Designing a minibinder for ribosomal protein bL9

The target is large ribosomal subunit protein bL9: MEVILLESIGKLGKLGDKVSVKGGFGRNYLVPQGKAVPATGDNVARFEERRAELEKAAADKLAAAQARAEQLNDLELSVVAKAGDEGKLFGSIGTRDIADAISGAGIAVEKSEVRLPAGVIRTIGEFDITVQLHPEVSAHLKLIVVAE

The starting binder, a minibinder of 81 residues: GETPEERRRRRRIPMVYAIVAIRNGINVLLNPIKVAIANRIRKVKDGEKQRRLMRLLEAIFKAIRKPVRKIFDALIRKAFQ

Predicted starting complex, target first:
């Protein structure tokens, strides 16, 4: 039987592929599990409409991430922190603090999007911050920590 | 009473926050302008020209931000004097 895949299934195919499978596998596994639909004319038409929607949504997500990256790239953002001897912070600045600082500057960023490859910040100074906005899009900005 | 160090800190803290707020405000004001220009550049059909224009945009905004950073760094150092 021929089916249209609703998700990527290993060596069988990718989302949207029309593949021929053994009837038992299609009827007793793929279709009941919601992993495929029979490749009838109605299902083919419905899938092509849904595929266009999914591709558009993916393109819109990518475009939105690129626009956000343009706002963030080469941005220099300063934050004030309590510091003691020789510039050591009393606490630390982590991904949440950085996301809050960027969002406070008017650019919405989630904690989960902020990357700190060297770990939390414990001193005053200048630090390179990576914001991962999309699997294919990242932005790089500078965070400047100034003593109170 | 207040020690000399405590008085200096009391005077310094508002200045540091004001300096930082102004610098961040300048950077935030510049971002929408950069984004608007970048969006127009993304519509350029010639890929070579588009890449040249994007590099030029990045260079111009770096050139604007560099002296602004230098001035505010100097103001912060002065606040700690």

The target site combines helix residues such as Glu70, Gln71 and Ala105, a loop from Asn73 to Leu75, and strands carrying Glu76 to Val80, Glu126 and Ile144 to Ala147, with Glu148 just beyond. The binder meets it with two helices. All structures and mutation effects here are inferred by computation, not measured. Mutations are always in the binder, and each round builds on the running best.

In the first helix, binder Val20 rests against target Ser78 and Val80, and in the second, binder Ile76 meets target Val146. What is the net effect of V20D+I76N? A predicted loss in binding. Asp20 hydrogen-bonds to Ser78 but leaves Val80, while Asn76 only grazes Val146. Polar groups probably suit these valines poorly, though either mutation could be responsible.

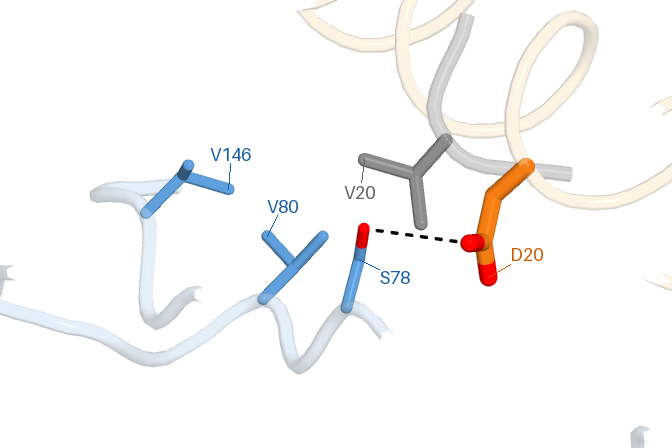
V20D near target Ser78, Val80 and Val146, with the old side chain gray, the new one orange and target residues blue. These views use one predicted model apiece and draw its polar contacts as dashes; some don't hold up in repeat predictions, and the text doesn't count them.

Binder Arg12 hydrogen-bonds to the backbone of target Glu148. Can the R12V variant out-bind the running best? No, it is predicted to fall short. Val12 makes no lasting contact, and binder Phe80 loses target Ala147. Valine lacks arginine's reach and positive charge, which may matter near an acidic chain end.

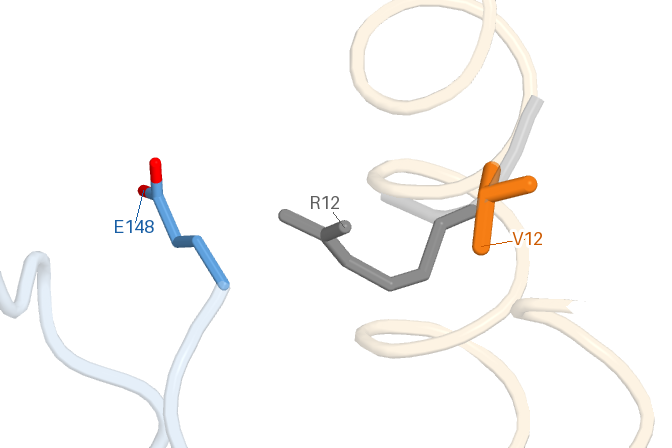
R12V beside target Glu148.

Binder Phe80, near the end of the second helix, lies against target Ala147. How is binding affected by F80Q? Positively, in the prediction, so this becomes the running best. Gln80 hydrogen-bonds to the Ala147 backbone, which a phenyl ring cannot do, and that probably explains the gain. It comes even though binder Arg12 and Ile76 lose their contacts, so neither contact seems essential.

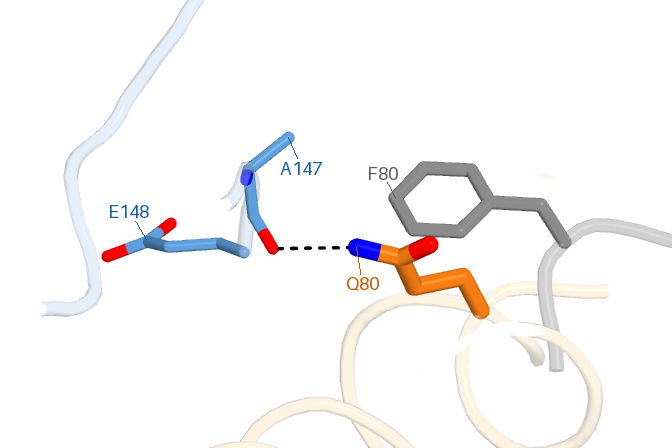
F80Q beside target Ala147 and Glu148.

Binder Lys49, in the second helix, has no regular contact with the target. Would K49L compromise the binder's hold? Unlikely; the predicted hold stays about the same, and the mutation is not kept. Leu49 also sits clear of the target, presumably why the change matters little.

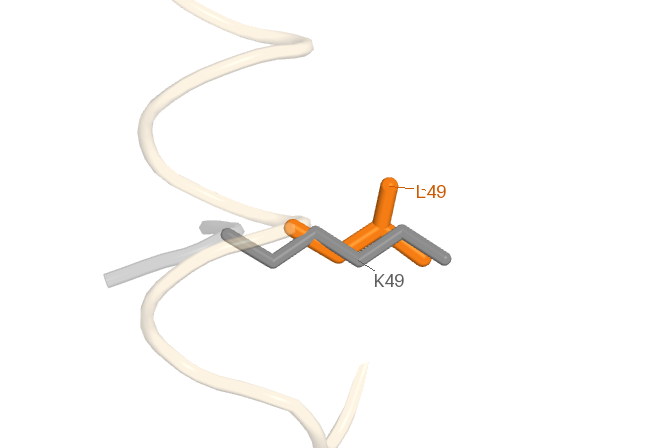
K49L, with no target residue close enough to draw.

Along the first helix, binder Val20 touches target Ser78 and Val80, Asn27 bonds to the target's Glu76 backbone, and Val28 and Val35 meet target Leu75 and Glu70, respectively. Does V20T+N27A+V28R+V35K bind better or worse than the running best? Far worse, by prediction. No reliable bound arrangement emerges, so new contacts cannot be read. Losing the Asn27 amide and pushing arginine toward a nonpolar patch are plausible causes, but neither is isolated.

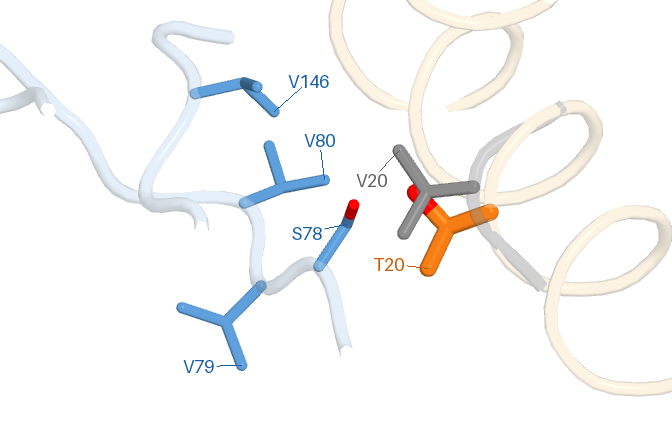
V20T laid onto the earlier design's pose, near target Ser78, Val79, Val80 and Val146.

Binder Val20 covers target Ser78 and Val80, while binder Gln80 bonds to the target's Ala147 backbone. Does V20E+Q80A improve complementarity? No, predicted binding worsens sharply, and the binder's placement becomes uncertain. Alanine cannot supply the side-chain hydrogen bond, and glutamate would bring charge against a valine. Both acidic substitutions at position 20 accompany losses, though neither comes alone.

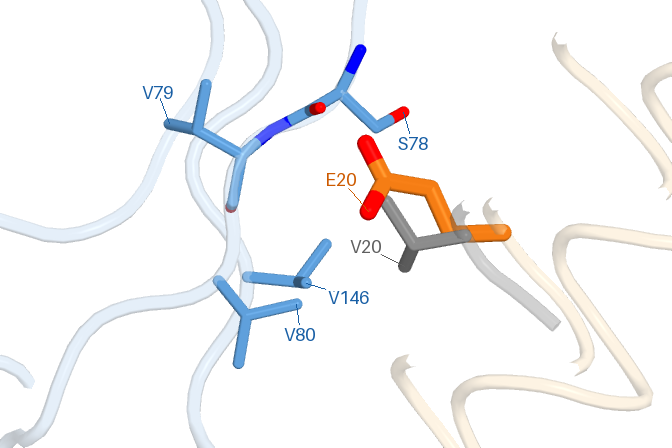
V20E laid onto the earlier design's pose, near target Ser78, Val79, Val80 and Val146.

Binder Arg9 brushes target Glu148, Ile13 leans on that same residue, Lys34 has no stable partner, and Glu58 sits near the like-charged target Asp74. What is the net effect of R9M+I13E+K34E+E58D? A large predicted loss, with no dependable model of the complex. Together these mutations make the binder more negative, which probably suits this acidic site badly.

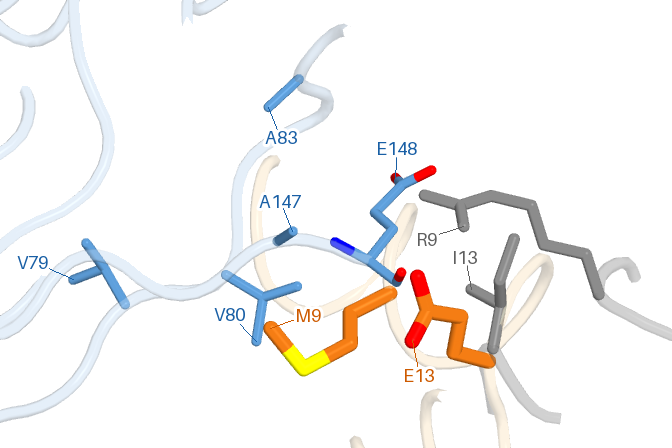
R9M+I13E laid onto the earlier design's pose, near target Val80, Ala147 and Glu148.

Binder Val28 touches target Leu75, and binder Arg65 just reaches target Asp74. Can V28A+R65Q out-bind the running best? No, the prediction has it falling short. Ala28 contacts target Ala105 instead of Leu75, and Gln65 still skims Asp74. The cost may come from less nonpolar bulk, from less positive charge near the aspartate, or from both.

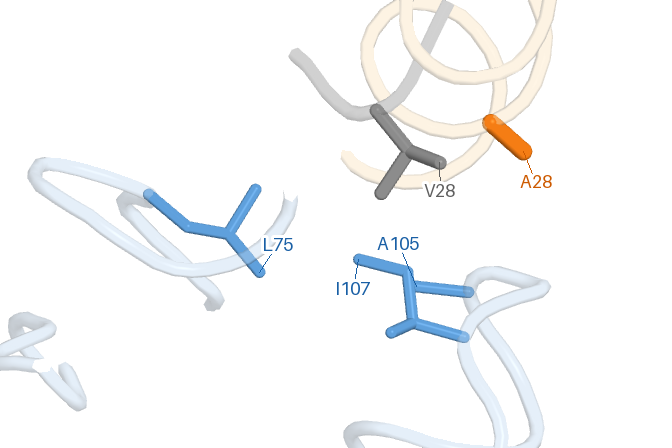
V28A near target Leu75, Ala105 and Ile107.

Binder Asn31, in the first helix, hydrogen-bonds to the backbone of target Gln71. How is binding affected by N31D? Very negatively, according to the model, which can no longer place the binder with confidence. Aspartate has nearly the same shape as asparagine, so chemistry is the likely reason. It cannot donate a hydrogen bond to a backbone carbonyl, and it brings negative charge toward target Glu70.

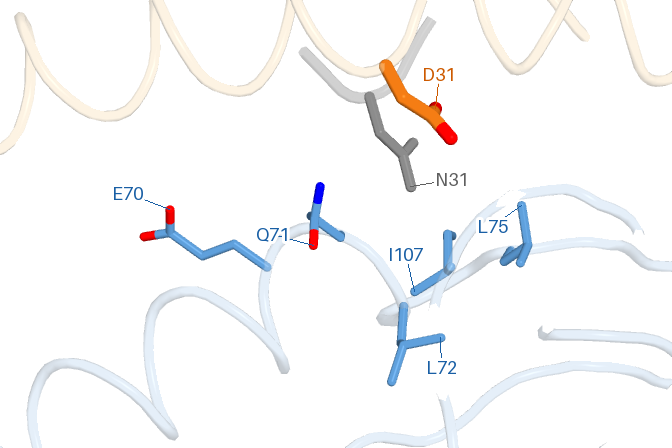
N31D laid onto the earlier design's pose, near target Glu70, Gln71, Leu72, Leu75 and Ile107.

Binder Val16 sits against target Val80, Lys34 and Lys62 have no persistent contacts, and Arg65 lightly meets target Asp74. Would V16T+K34D+K62H+R65Q compromise the hold? Yes, severely in the prediction, leaving no trustworthy binding geometry. The variant sheds positive charge and puts a hydroxyl into a nonpolar contact, and these effects cannot be separated.

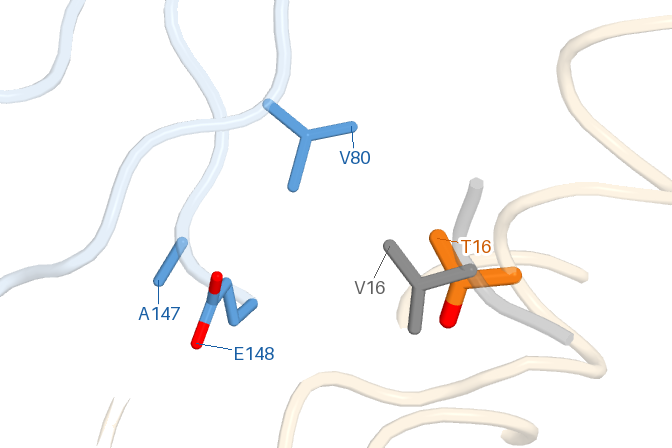
V16T laid onto the earlier design's pose, near target Val80, Ala147 and Glu148.

Binder Tyr17 lies across target Val80 and Glu148 and hydrogen-bonds to the latter, while binder Gln80 bonds to the target's Ala147 backbone. Is Y17N+Q80K a better or worse binder than the running best? Worse; predicted binding drops. Lys80 keeps the backbone bond, and binder Arg65 and Ile76 gain contacts, but Asn17 loses Glu148 and scarcely reaches Val80. The short asparagine is a plausible culprit, although Q80K may contribute.

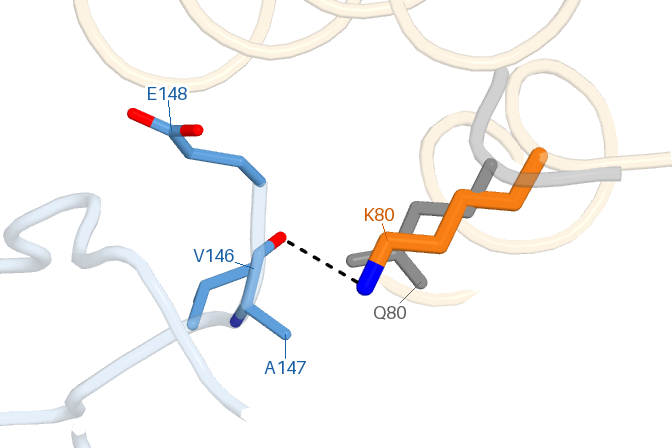
Q80K beside target Val146, Ala147 and Glu148.

Binder Asn24 nestles against target Leu77 and Ser78 and bonds to the Ser78 backbone, while binder Arg42 forms a salt bridge with target Glu70. Does N24H+R42K improve complementarity? No, computed binding is far worse, and no convincing complex forms. Lysine retains the charge, so suspicion leans toward histidine fitting poorly where an amide meets the strand, but this remains an inference.

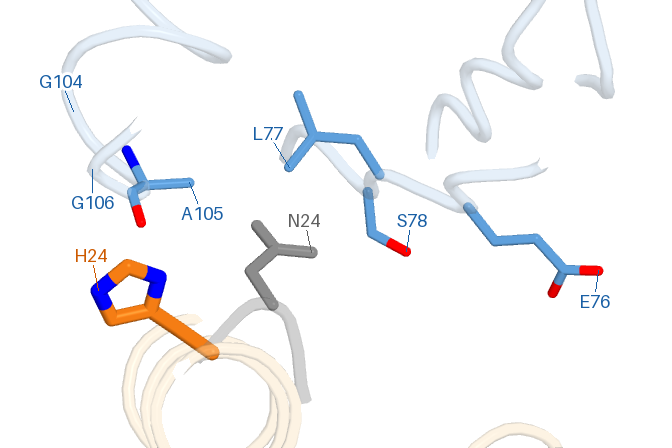
N24H laid onto the earlier design's pose, near target Glu76, Leu77, Ser78 and Ala105.

Binder Ile13 touches target Glu148, Pro32 has no settled contact, Val35 meets target Glu70, and Glu58 lies near target Asp74. What is the net effect of I13T+P32L+V35A+E58K? A large predicted gain, making this the running best. Thr13 keeps Glu148, Leu32 reaches target Gln71, and Ala35 fits against both Glu70 and Gln71. Lys58 has no fixed partner, but the like-charge pairing is gone. Binder Asn31 also gains target Leu75, and Lys34 bonds to the target's Asn73 backbone. Removing a helix proline, trimming position 35 and relieving repulsion could all help, and none can be credited alone.

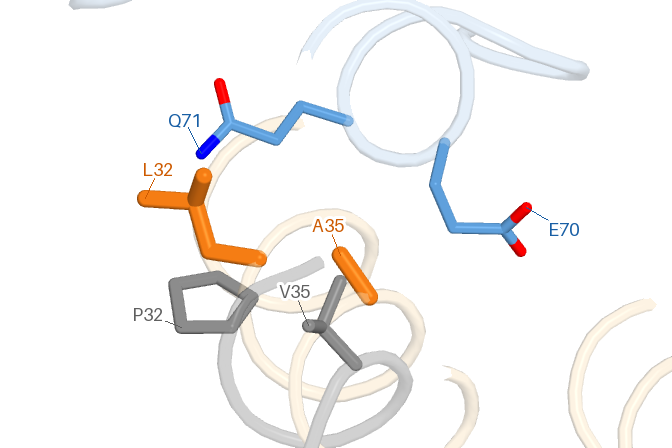
P32L+V35A beside target Glu70 and Gln71.

Binder Tyr17 still spans target Val80 and Glu148, with a hydrogen bond to Glu148. Can Y17K out-bind the running best? No, it is predicted to roughly tie, and tyrosine stays. Lys17 keeps the Val80 contact and gives up Glu148. The tyrosine's hydrogen bond thus appears dispensable. Reaching Val80 may matter more, which lysine's long chain manages and asparagine hardly does.

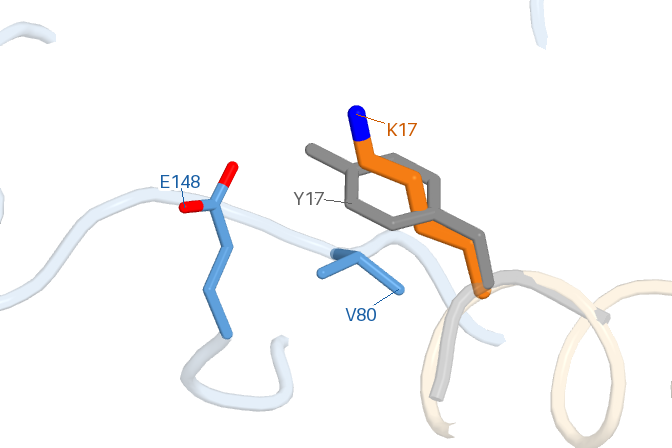
Y17K beside target Val80 and Glu148.

Binder Val16 meets target Val80, and binder Asn24 lies against target Leu77 and Ser78, bonding to the Ser78 backbone. How is binding affected by V16T+N24L? Negatively, by a wide predicted margin. Thr16 still touches Val80, and Leu24 contacts Leu77 and target Ala105, but the backbone bond disappears. Binder Val28 loses target Leu75 and Ala105, and binder Arg69 loses target Ile144, despite new contacts from binder Arg23 and Ile76. Both replacements of Asn24 accompany large losses, suggesting its amide matters, though V16T also appears only in much weaker predicted binders.

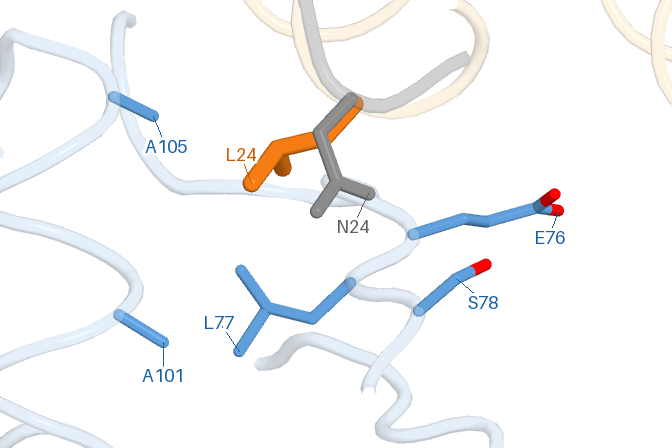
N24L near target Glu76, Leu77, Ser78, Ala101 and Ala105.

Binder Arg23 hydrogen-bonds to target Ser78, Asn27 bonds to the target's Glu76 backbone, Val28 sits among target Leu75, Ala105 and Ile107, and Ala35 meets target Glu70 and Gln71. Would R23S+N27K+V28W+A35Q compromise the hold? Yes, it is expected to weaken greatly. Ser23 loses contact, Lys27 touches Glu76 without the hydrogen bond, and Trp28 retains only Ala105. Gln35 bonds to the Glu70 backbone, but binder Asn31 and Lys34 lose their bonds to target Asn73, and Leu32 leaves Gln71. The bulkier side chains may lever the helix away.

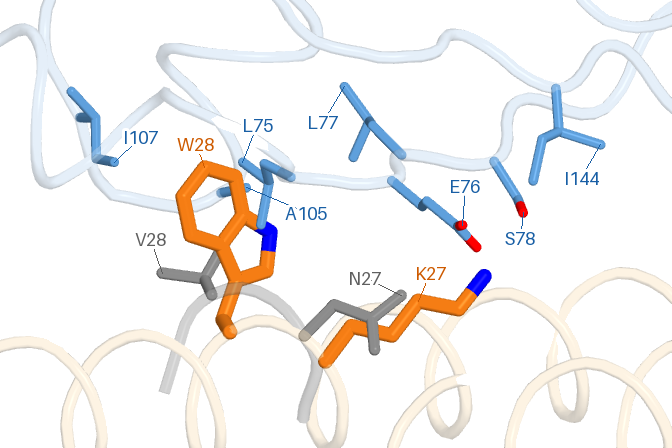
N27K+V28W near target Leu75, Glu76, Leu77, Ala105 and Ile107.

Binder Pro14, in the first helix, and Met54, in the second, make no sustained target contact. Does P14A+M54L bind better or worse than the running best? Better; predicted binding improves, and both mutations are kept. Neither new residue engages the target, so contacts do not explain the gain. Replacing proline may steady the helix, but that is not tested separately.

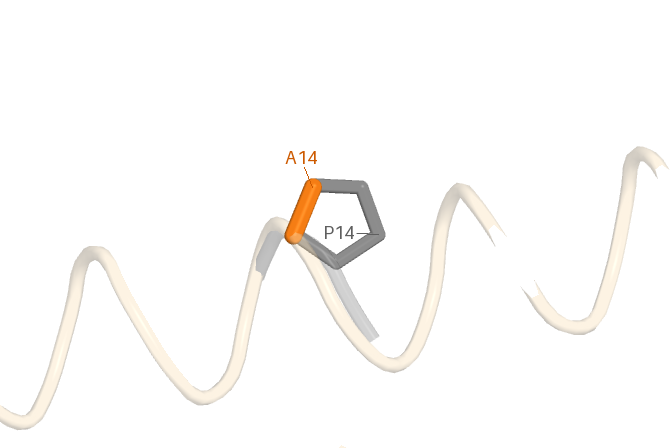
P14A, with no target residue close enough to draw.

The best design overall carries I13T+P14A+P32L+V35A+M54L+E58K+F80Q. Its modelled interface is confident, and it is predicted to bind far better than the starting design.

Its sequence is: GETPEERRRRRRTAMVYAIVAIRNGINVLLNLIKAAIANRIRKVKDGEKQRRLLRLLKAIFKAIRKPVRKIFDALIRKAQQ

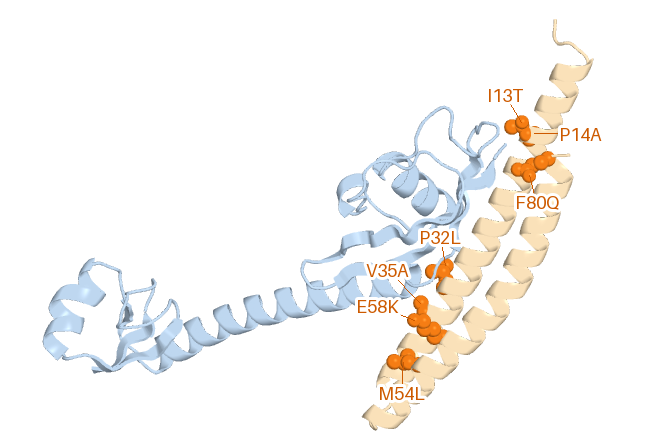
The final complex, with the target pale blue, the binder pale orange and side chains that differ from the start as orange spheres.

What does this target want from a binder? The predictions favor a helix whose amides reach the target's backbone: Asn24 to Ser78, Asn27 to Glu76, and Asn31 to Gln71 and Asn73. The evidence is clearest for Asn31, since the other two change only in combination. From the second helix, Gln80 adds a bond to target Ala147 and is favored over phenylalanine.

Around these bonds, the predictions favor modest nonpolar side chains: binder Val16 and Val20 against target Val80, Val28 against target Ala105 and Ile107, and Leu32 and Ala35 against the helix bearing target Glu70 and Gln71. Binder position 17 accepts tyrosine or lysine, both long enough to reach Val80. Positive charge appears to suit the acidic surroundings, with binder Arg42 pairing with target Glu70, Arg65 lying by target Asp74, and Arg69 pairing with target Glu126.

The predictions argue against adding acidic residues to the binding face, especially at binder position 31. More tentatively, they disfavor losing the backbone-binding amides, shortening Arg12, crowding positions 28 and 35, and leaving prolines at positions 14 and 32 of the first helix.